# Fitting an antibody Fv to a charged, helical surface

Covering a charged side chain strips away its water, so a binder must offer a polar partner in exchange, while nonpolar patches call for a close fit. This mostly helical site, on a carboxymuconolactone decarboxylase-like domain-containing protein from Burkholderiales, poses both problems side by side. All structures and binding effects described here come from a structure prediction model, not from laboratory tests.

Target: MKSDRYHAGISRLREIYGVVGENVIANLEEIAPDFAKYVAESFGDVYLREGLDLRARELSVVTALATLGSATPQLKVHLHGALSVGCTREEIVEIFMQLAFYAGVPVALNVLFAAKEVFRECDAVSQKATLDR

Starting Fv: VH: EVQLQESGPSLVKPSQTLSLTCSVTGDSVMYSIWSWIRKFPGNKLEYMGYIDFFGEIEYHPSLKSRISITRDTSKNQYYLQLNSVTTEDTATYYCARNIRYYWGQGTSVTVSS VL: DIVLTQSPATLSVTPGDSVSLSCRASQSVYAVLHWYQQKSHESPRLLIKYAKYRVSGIPSRFSGSGSGTDFTLSINSVETEDFGMYFCQQTDEFPFTFGGGTKLEIK

Folding the sequences together gives this model.
Amino acid sequence: MKSDRYHAGISRLREIYGVVGENVIANLEEIAPDFAKYVAESFGDVYLREGLDLRARELSVVTALATLGSATPQLKVHLHGALSVGCTREEIVEIFMQLAFYAGVPVALNVLFAAKEVFRECDAVSQKATLDR
Amino acid sequence: EVQLQESGPSLVKPSQTLSLTCSVTGDSVMYSIWSWIRKFPGNKLEYMGYIDFFGEIEYHPSLKSRISITRDTSKNQYYLQLNSVTTEDTATYYCARNIRYYWGQGTSVTVSS
Amino acid sequence: DIVLTQSPATLSVTPGDSVSLSCRASQSVYAVLHWYQQKSHESPRLLIKYAKYRVSGIPSRFSGSGSGTDFTLSINSVETEDFGMYFCQQTDEFPFTFGGGTKLEIK
Repeated sequence: MKSDRYHAGISRLREIYGVVGENVIANLEEIAPDFAKYVAESFGDVYLREGLDLRARELSVVTALATLGSATPQLKVHLHGALSVGCTREEIVEIFMQLAFYAGVPVALNVLFAAKEVFRECDAVSQKATLDR
Repeated sequence: EVQLQESGPSLVKPSQTLSLTCSVTGDSVMYSIWSWIRKFPGNKLEYMGYIDFFGEIEYHPSLKSRISITRDTSKNQYYLQLNSVTTEDTATYYCARNIRYYWGQGTSVTVSS
Repeated sequence: DIVLTQSPATLSVTPGDSVSLSCRASQSVYAVLHWYQQKSHESPRLLIKYAKYRVSGIPSRFSGSGSGTDFTLSINSVETEDFGMYFCQQTDEFPFTFGGGTKLEIK
């Protein structure tokens, strides 16, 4: 009994965040199924639109989450998403340095260190390659 | 701009292993979802499988016993290995980036006894 | 596996004609269906994603519609550059599957 919008949303989340994106919705369904539906459908409604490319969308959302300061787990998910859609580590660092002018140096430091942790996680995953000795 | 290029042998004997490389420029194989797709004679397309951001893999059930998809982030490449090939594996092989569906140019592989 | 059946197999038209290509799924794929163009000696190019969303850079003469099991790619006023193969693909359920293709050729 899931909608076209729900299926499109799940598919779009998988394209950007892989299994992690799908699992967020699946885990949310266990505790808040109507909200899981809302999140998946709303995500597809916006992220399928061609008015802004995925790079710009992810840079915008990491900036918004960084400014909030209290959403670090979601910030890290979207930092992975930004990398997944083609943003560079350098671009992420630049945007967070820029953030100091508008949200203060302590906010910028917190999110730069969160980015550093995400970069370490990516590097750790890449070391598991079976072809790389 | 993202570019994908397949490379490998054009002729493989039955029962041997087919090994293909996808070289990626303009993006990192460390991120996103990277796929192998093949086009048989007669224009039939088959999605063979993918490796995602976390290194998780999905393989087409009919290939699961003989396929391997791996990546090397230091070379910015990912690989297809298909064991025990038969003439039914003759196809043009494509690498593809799943999110934007960027496709490589394709490499033609013939399996001939 | 979800089978996608494309019809017609071949469509012969004169430039300027408007055409519709059909893709039918063996079970609902909701709106998670995509359309590709492949010209001779080229790689496939994504035209329409998620049934109806035209990809940036694709001419407005291309449009998509449908959901569930029945999908249509429409081309208003076919141009000479449009001749080639067209494939549909579902990515709702793994394994992801493609249709057999429709060849659009000059009459």

H: and L: mark the binder's heavy and light chains, and unprefixed residues belong to the target. Numbering runs sequentially along each chain rather than following an antibody scheme. Each variant is compared with the parent, the best design so far.

## Variant 1

H:R100->Y + L:K49->R is predicted to be tolerated, with little net change. In CDR-H3, tyrosine hydrogen-bonds to R12 and E15, where arginine had no stable partner. Framework residue L:R49 inherits the lysine's compromise: a salt bridge to E50 beside the like charge of R12. New contacts need not bring a gain, and the starting design remains the parent.

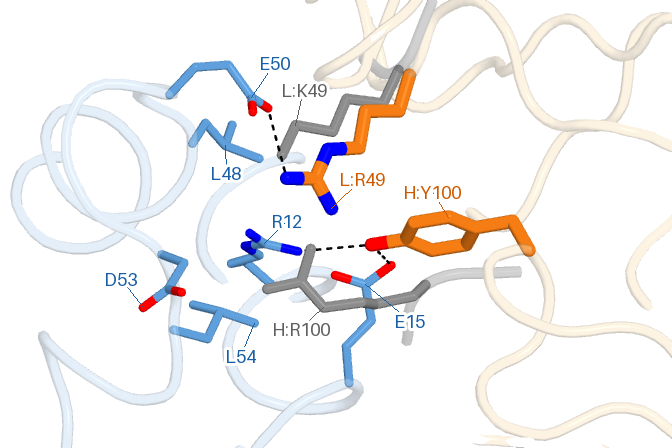
L:K49->R and H:R100->Y near R12, E15 and E50, with old side chains gray, new ones orange and target residues blue. Only one of the repeated predictions is pictured each time, with dashes for its possible hydrogen bonds; the text goes by what most predictions agree on, which may be fewer bonds.

## Variant 2

With L:A31->V + L:V32->R + L:K49->S + L:Y50->V, predicted affinity falls sharply. The model cannot place this variant reliably, so only the old contacts offer clues. In CDR-L2, L:Y50 lies against A8, S11, E15 and L48 and hydrogen-bonds to S11 and E15, which valine cannot do. The changes opposite D4, H7 and E50 may matter too. The parent stays.

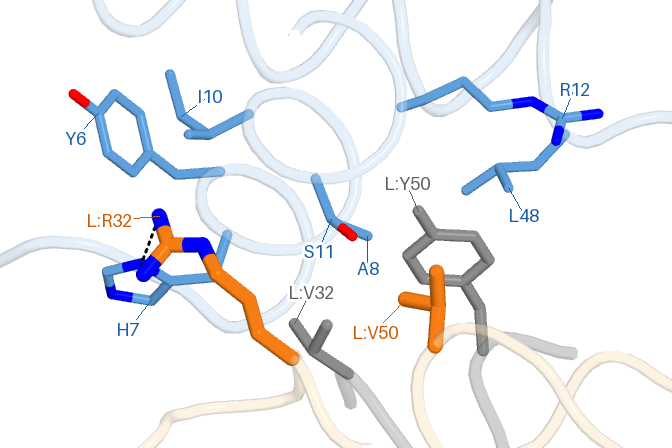
L:Y50->V and L:V32->R near H7, A8, S11 and L48.

## Variant 3

H:D52->F + H:R100->Y is predicted to be advantageous. In CDR-H2, an aspartate that only grazed G18 and V19 becomes a ring resting on Y17 and G18. H:Y100 now settles against L54 and V85 and hydrogen-bonds to the V85 backbone. Replacing underused charges with surfaces that pack plausibly helps. Variant 1 suggests that the tyrosine is not sufficient, though it had a different companion there. This becomes the parent.

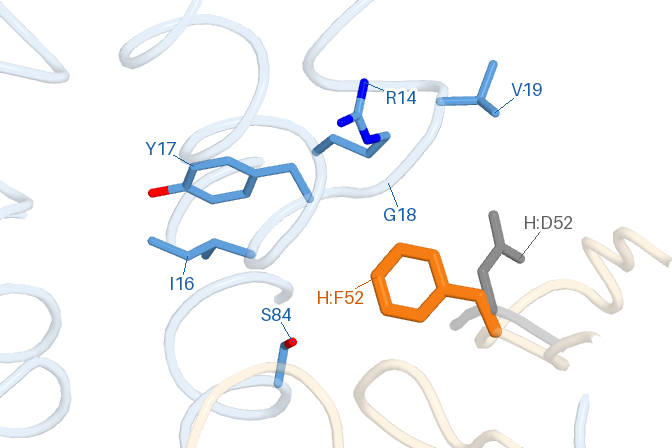
H:D52->F near Y17, G18 and V19.

## Variant 4

Predicted affinity falls with H:Y31->V + H:Y100->R. In CDR-H1, valine keeps the contact with L83 but loses the tyrosine's reach to C122 and its hydrogen bond to R89. The restored arginine again finds no lasting partner, leaving L54 and V85. Either loss could account for the drop, and neither mutation is kept.

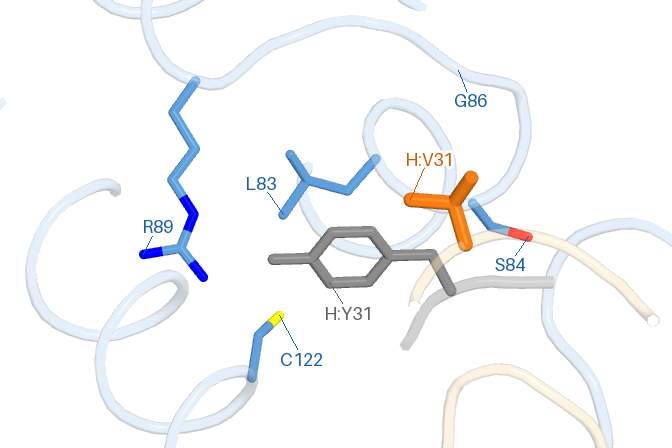
H:Y31->V near L83, R89 and C122.

## Variant 5

H:Y31->V + H:S32->L + H:F54->N + L:F96->E is predicted to be damaging. H:L32 improves on serine's marginal contact, packing against S84 and V85 with a backbone hydrogen bond to S84. However, H:V31 shifts to V85 and G86, away from L83, R89 and C122, and the small, polar H:N54 gives up packing on H80 and V125. Neither residue at L:96 engages the target steadily. The losses appear to outweigh the gain, so the parent is retained.

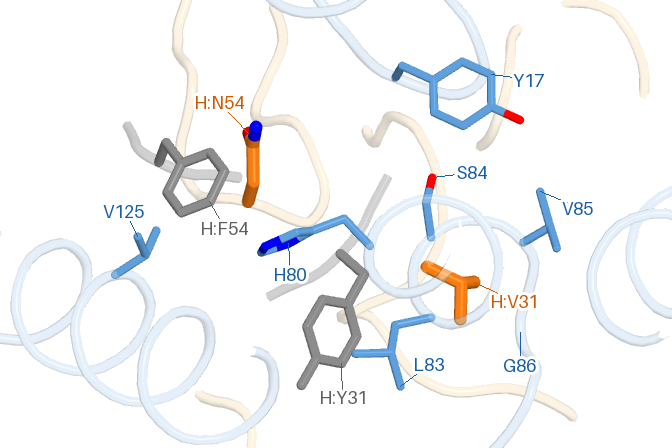
H:Y31->V and H:F54->N near H80, L83, V85 and V125.

## Variant 6

H:F52->Y + H:I99->P leaves predicted affinity about level. Tyrosine keeps G18 but loses Y17, and proline keeps E15 and L54 but loses I16. These partial contacts seem adequate, perhaps helped by a regained hydrogen bond from L:D92 to H7. The parent is unchanged.

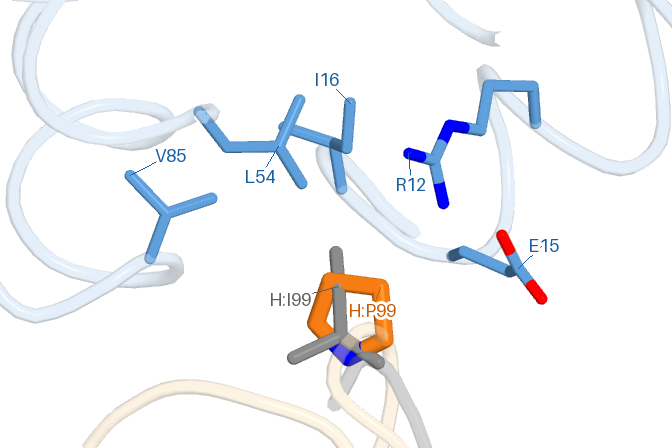
H:I99->P near E15, I16 and L54.

## Variant 7

Predicted affinity rises with H:I33->Q + L:F96->W. In CDR-H1, isoleucine lay against the charged E15, whereas glutamine hydrogen-bonds to the R14 backbone, arguably a better match for this polar patch. In CDR-L3, tryptophan just brushes R14, where phenylalanine had no steady contact. Their contributions cannot be separated, and both pass into the new parent.

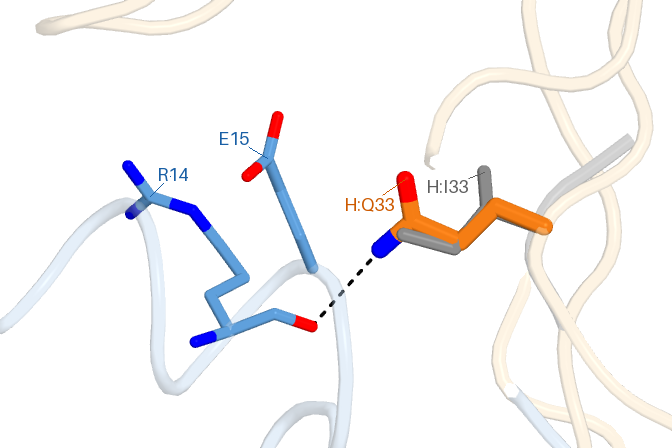
H:I33->Q near R14 and E15.

## Variant 8

H:Y31->F + H:F52->G + L:Y30->E + L:A31->L is predicted to be severely damaging. No trustworthy pose emerges, leaving only chemical inference. Phenylalanine lacks the hydroxyl that bonded to R89, and glycine removes the ring over Y17 and G18. In CDR-L1, glutamate brings negative charge toward D4, while leucine adds bulk beside it. All are discarded.

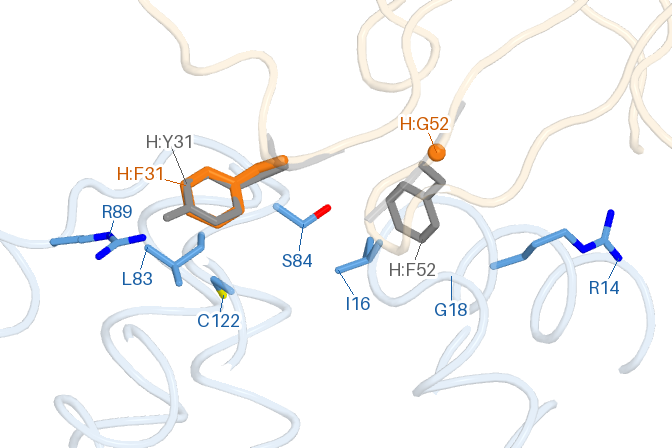
H:Y31->F and H:F52->G near G18, L83, R89 and C122.

## Variant 9

Predicted affinity falls steeply with H:M30->Y + L:Y30->T. The heavy-chain residue trades S126 for C122 and V125, as H:F53 and H:F54 lose their respective contacts with those residues. Threonine still touches D4 and H7, though it has less surface to offer than tyrosine. The contacts do not readily explain so large a drop. The parent stands.

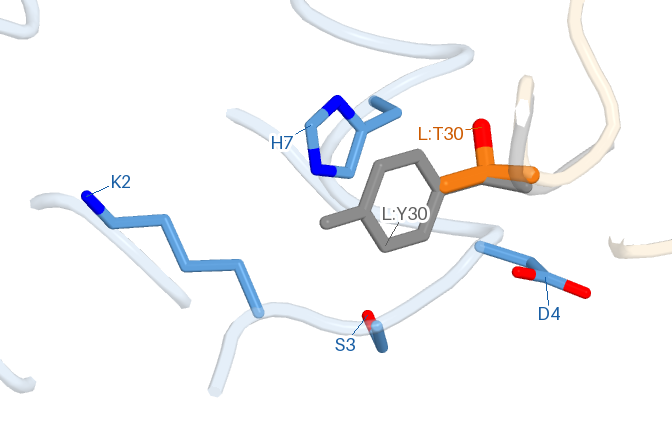
L:Y30->T near D4 and H7.

## Variant 10

H:M30->E + H:F53->Q + H:F54->L + H:E58->L is predicted to be advantageous. H:E30 exchanges packing on S126 for a salt bridge to R89, despite the nearby negative charge of D123. Where H:F53 lay on H80 and C122, glutamine hydrogen-bonds to the H80 and S84 backbones. H:L54 keeps H80 and E121 and takes up C122 in place of V125. H:L58 only skims R14, replacing an unengaged glutamate.

Polar partners for a charge and for exposed backbone offer a plausible explanation, though no mutation is tested alone. The whole set is carried forward as the parent.

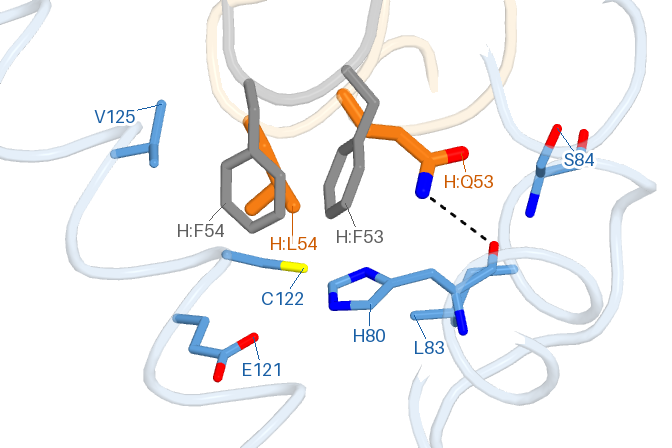
H:F54->L and H:F53->Q near H80, S84, E121 and C122.

## Variant 11

H:E30->T + L:V32->R + L:Y53->H + L:D92->W brings a large fall in predicted affinity. Threonine touches C122 but forfeits the salt bridge to R89. Tryptophan still contacts H7, without the aspartate's hydrogen bond. L:R32 leaves H7 and bonds to S11, while L:H53 preserves contact with L48. Lost polar pairings or arginine's bulk may be responsible, and the parent is kept.

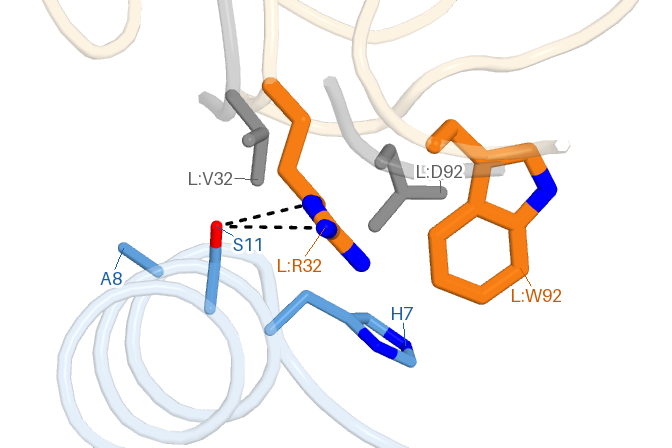
L:V32->R and L:D92->W near H7, A8 and S11.

## Variant 12

H:Y31->R + L:V32->A is predicted to be strongly damaging. Arginine retains L83 but loses C122 and the hydrogen bond to R89, whose positive charge it shares. Alanine seems too short for H7 and makes only a glancing contact with S11, while L:Y50 loses its hydrogen bond to S11. Both mutations are dropped.

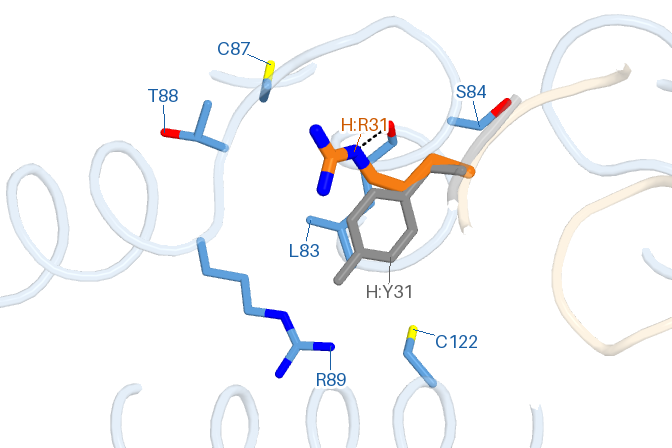
H:Y31->R near L83, R89 and C122.

## Variant 13

With H:L54->F + L:V32->R, predicted affinity falls markedly. Phenylalanine keeps H80 and swaps E121 and C122 for V125, while neighboring H:Q53 loses its hydrogen bonds to the target backbone. Arginine keeps contact with H7 and adds hydrogen bonds to the H7 backbone and S11, evidently without rescuing the design.

Earlier parents carried H:F54, whereas every variant with L:R32 fares far worse than its parent. That casts suspicion on the arginine, although the ring may also disturb H:Q53. The parent remains.

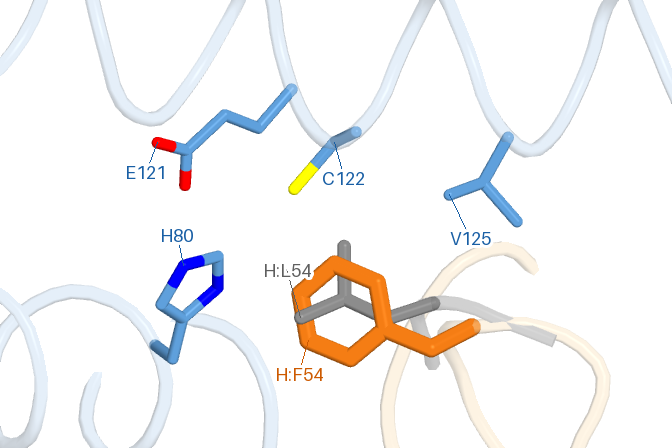
H:L54->F near H80, E121, C122 and V125.

## Variant 14

H:Y101->R + L:S56->Y is predicted to be tolerated, with no clear gain. In CDR-H3, a hydrogen bond to E15 becomes a salt bridge, but repulsion from R12 may offset it. L:56 bonds to E50 through its own backbone, so that contact survives the new side chain. Neither mutation is adopted.

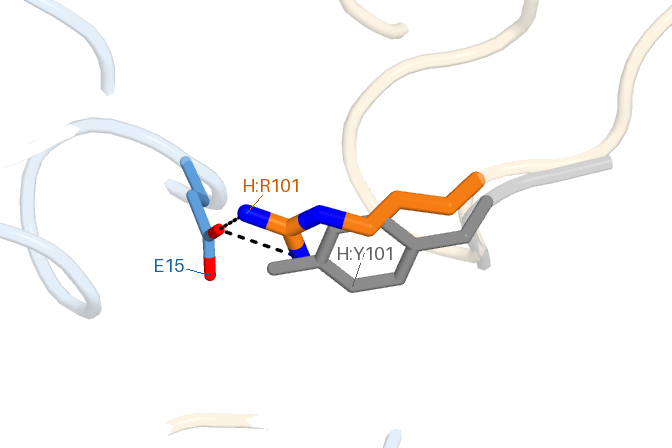
H:Y101->R near E15.

## What this target wants from a binder

The best design is variant 10, which also carries the mutations of variants 3 and 7. Its modelled interface is confident, and its predicted affinity is far above that of the starting design.

Final Fv: VH: EVQLQESGPSLVKPSQTLSLTCSVTGDSVEYSQWSWIRKFPGNKLEYMGYIFQLGEILYHPSLKSRISITRDTSKNQYYLQLNSVTTEDTATYYCARNIYYYWGQGTSVTVSS VL: DIVLTQSPATLSVTPGDSVSLSCRASQSVYAVLHWYQQKSHESPRLLIKYAKYRVSGIPSRFSGSGSGTDFTLSINSVETEDFGMYFCQQTDEFPWTFGGGTKLEIK

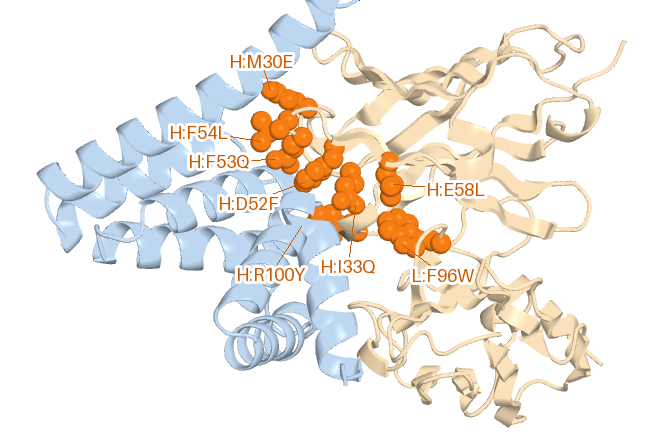
The whole final complex, with the target pale blue, the binder pale orange and side chains that differ from the start as orange spheres.

Because mutations always come in groups, preferences at single positions are inferences. On the heavy chain, the predictions favor tyrosine at H:31, spanning L83 and C122 while bonding to R89, and an acid at H:30 to pair with that same arginine. They favor glutamines at H:33 and H:53 for the target's backbone, an aromatic ring at H:52 over G18, leucine at H:54 beside H80 and C122, and tyrosine at H:100 against L54 and V85.

On the light chain, the predictions favor keeping the starting contacts: tyrosine at L:30 over D4 and H7, a compact valine at L:32, tyrosine at L:50 for S11 and E15, and aspartate at L:92 for H7. There appears to be some latitude at H:99, H:101 and L:56.

The predictions argue against replacing H:Y31, putting arginine or alanine at L:32, and giving up the rings at L:30 and L:50. They also suggest little reward for a positive charge that reaches E15 while sitting beside R12.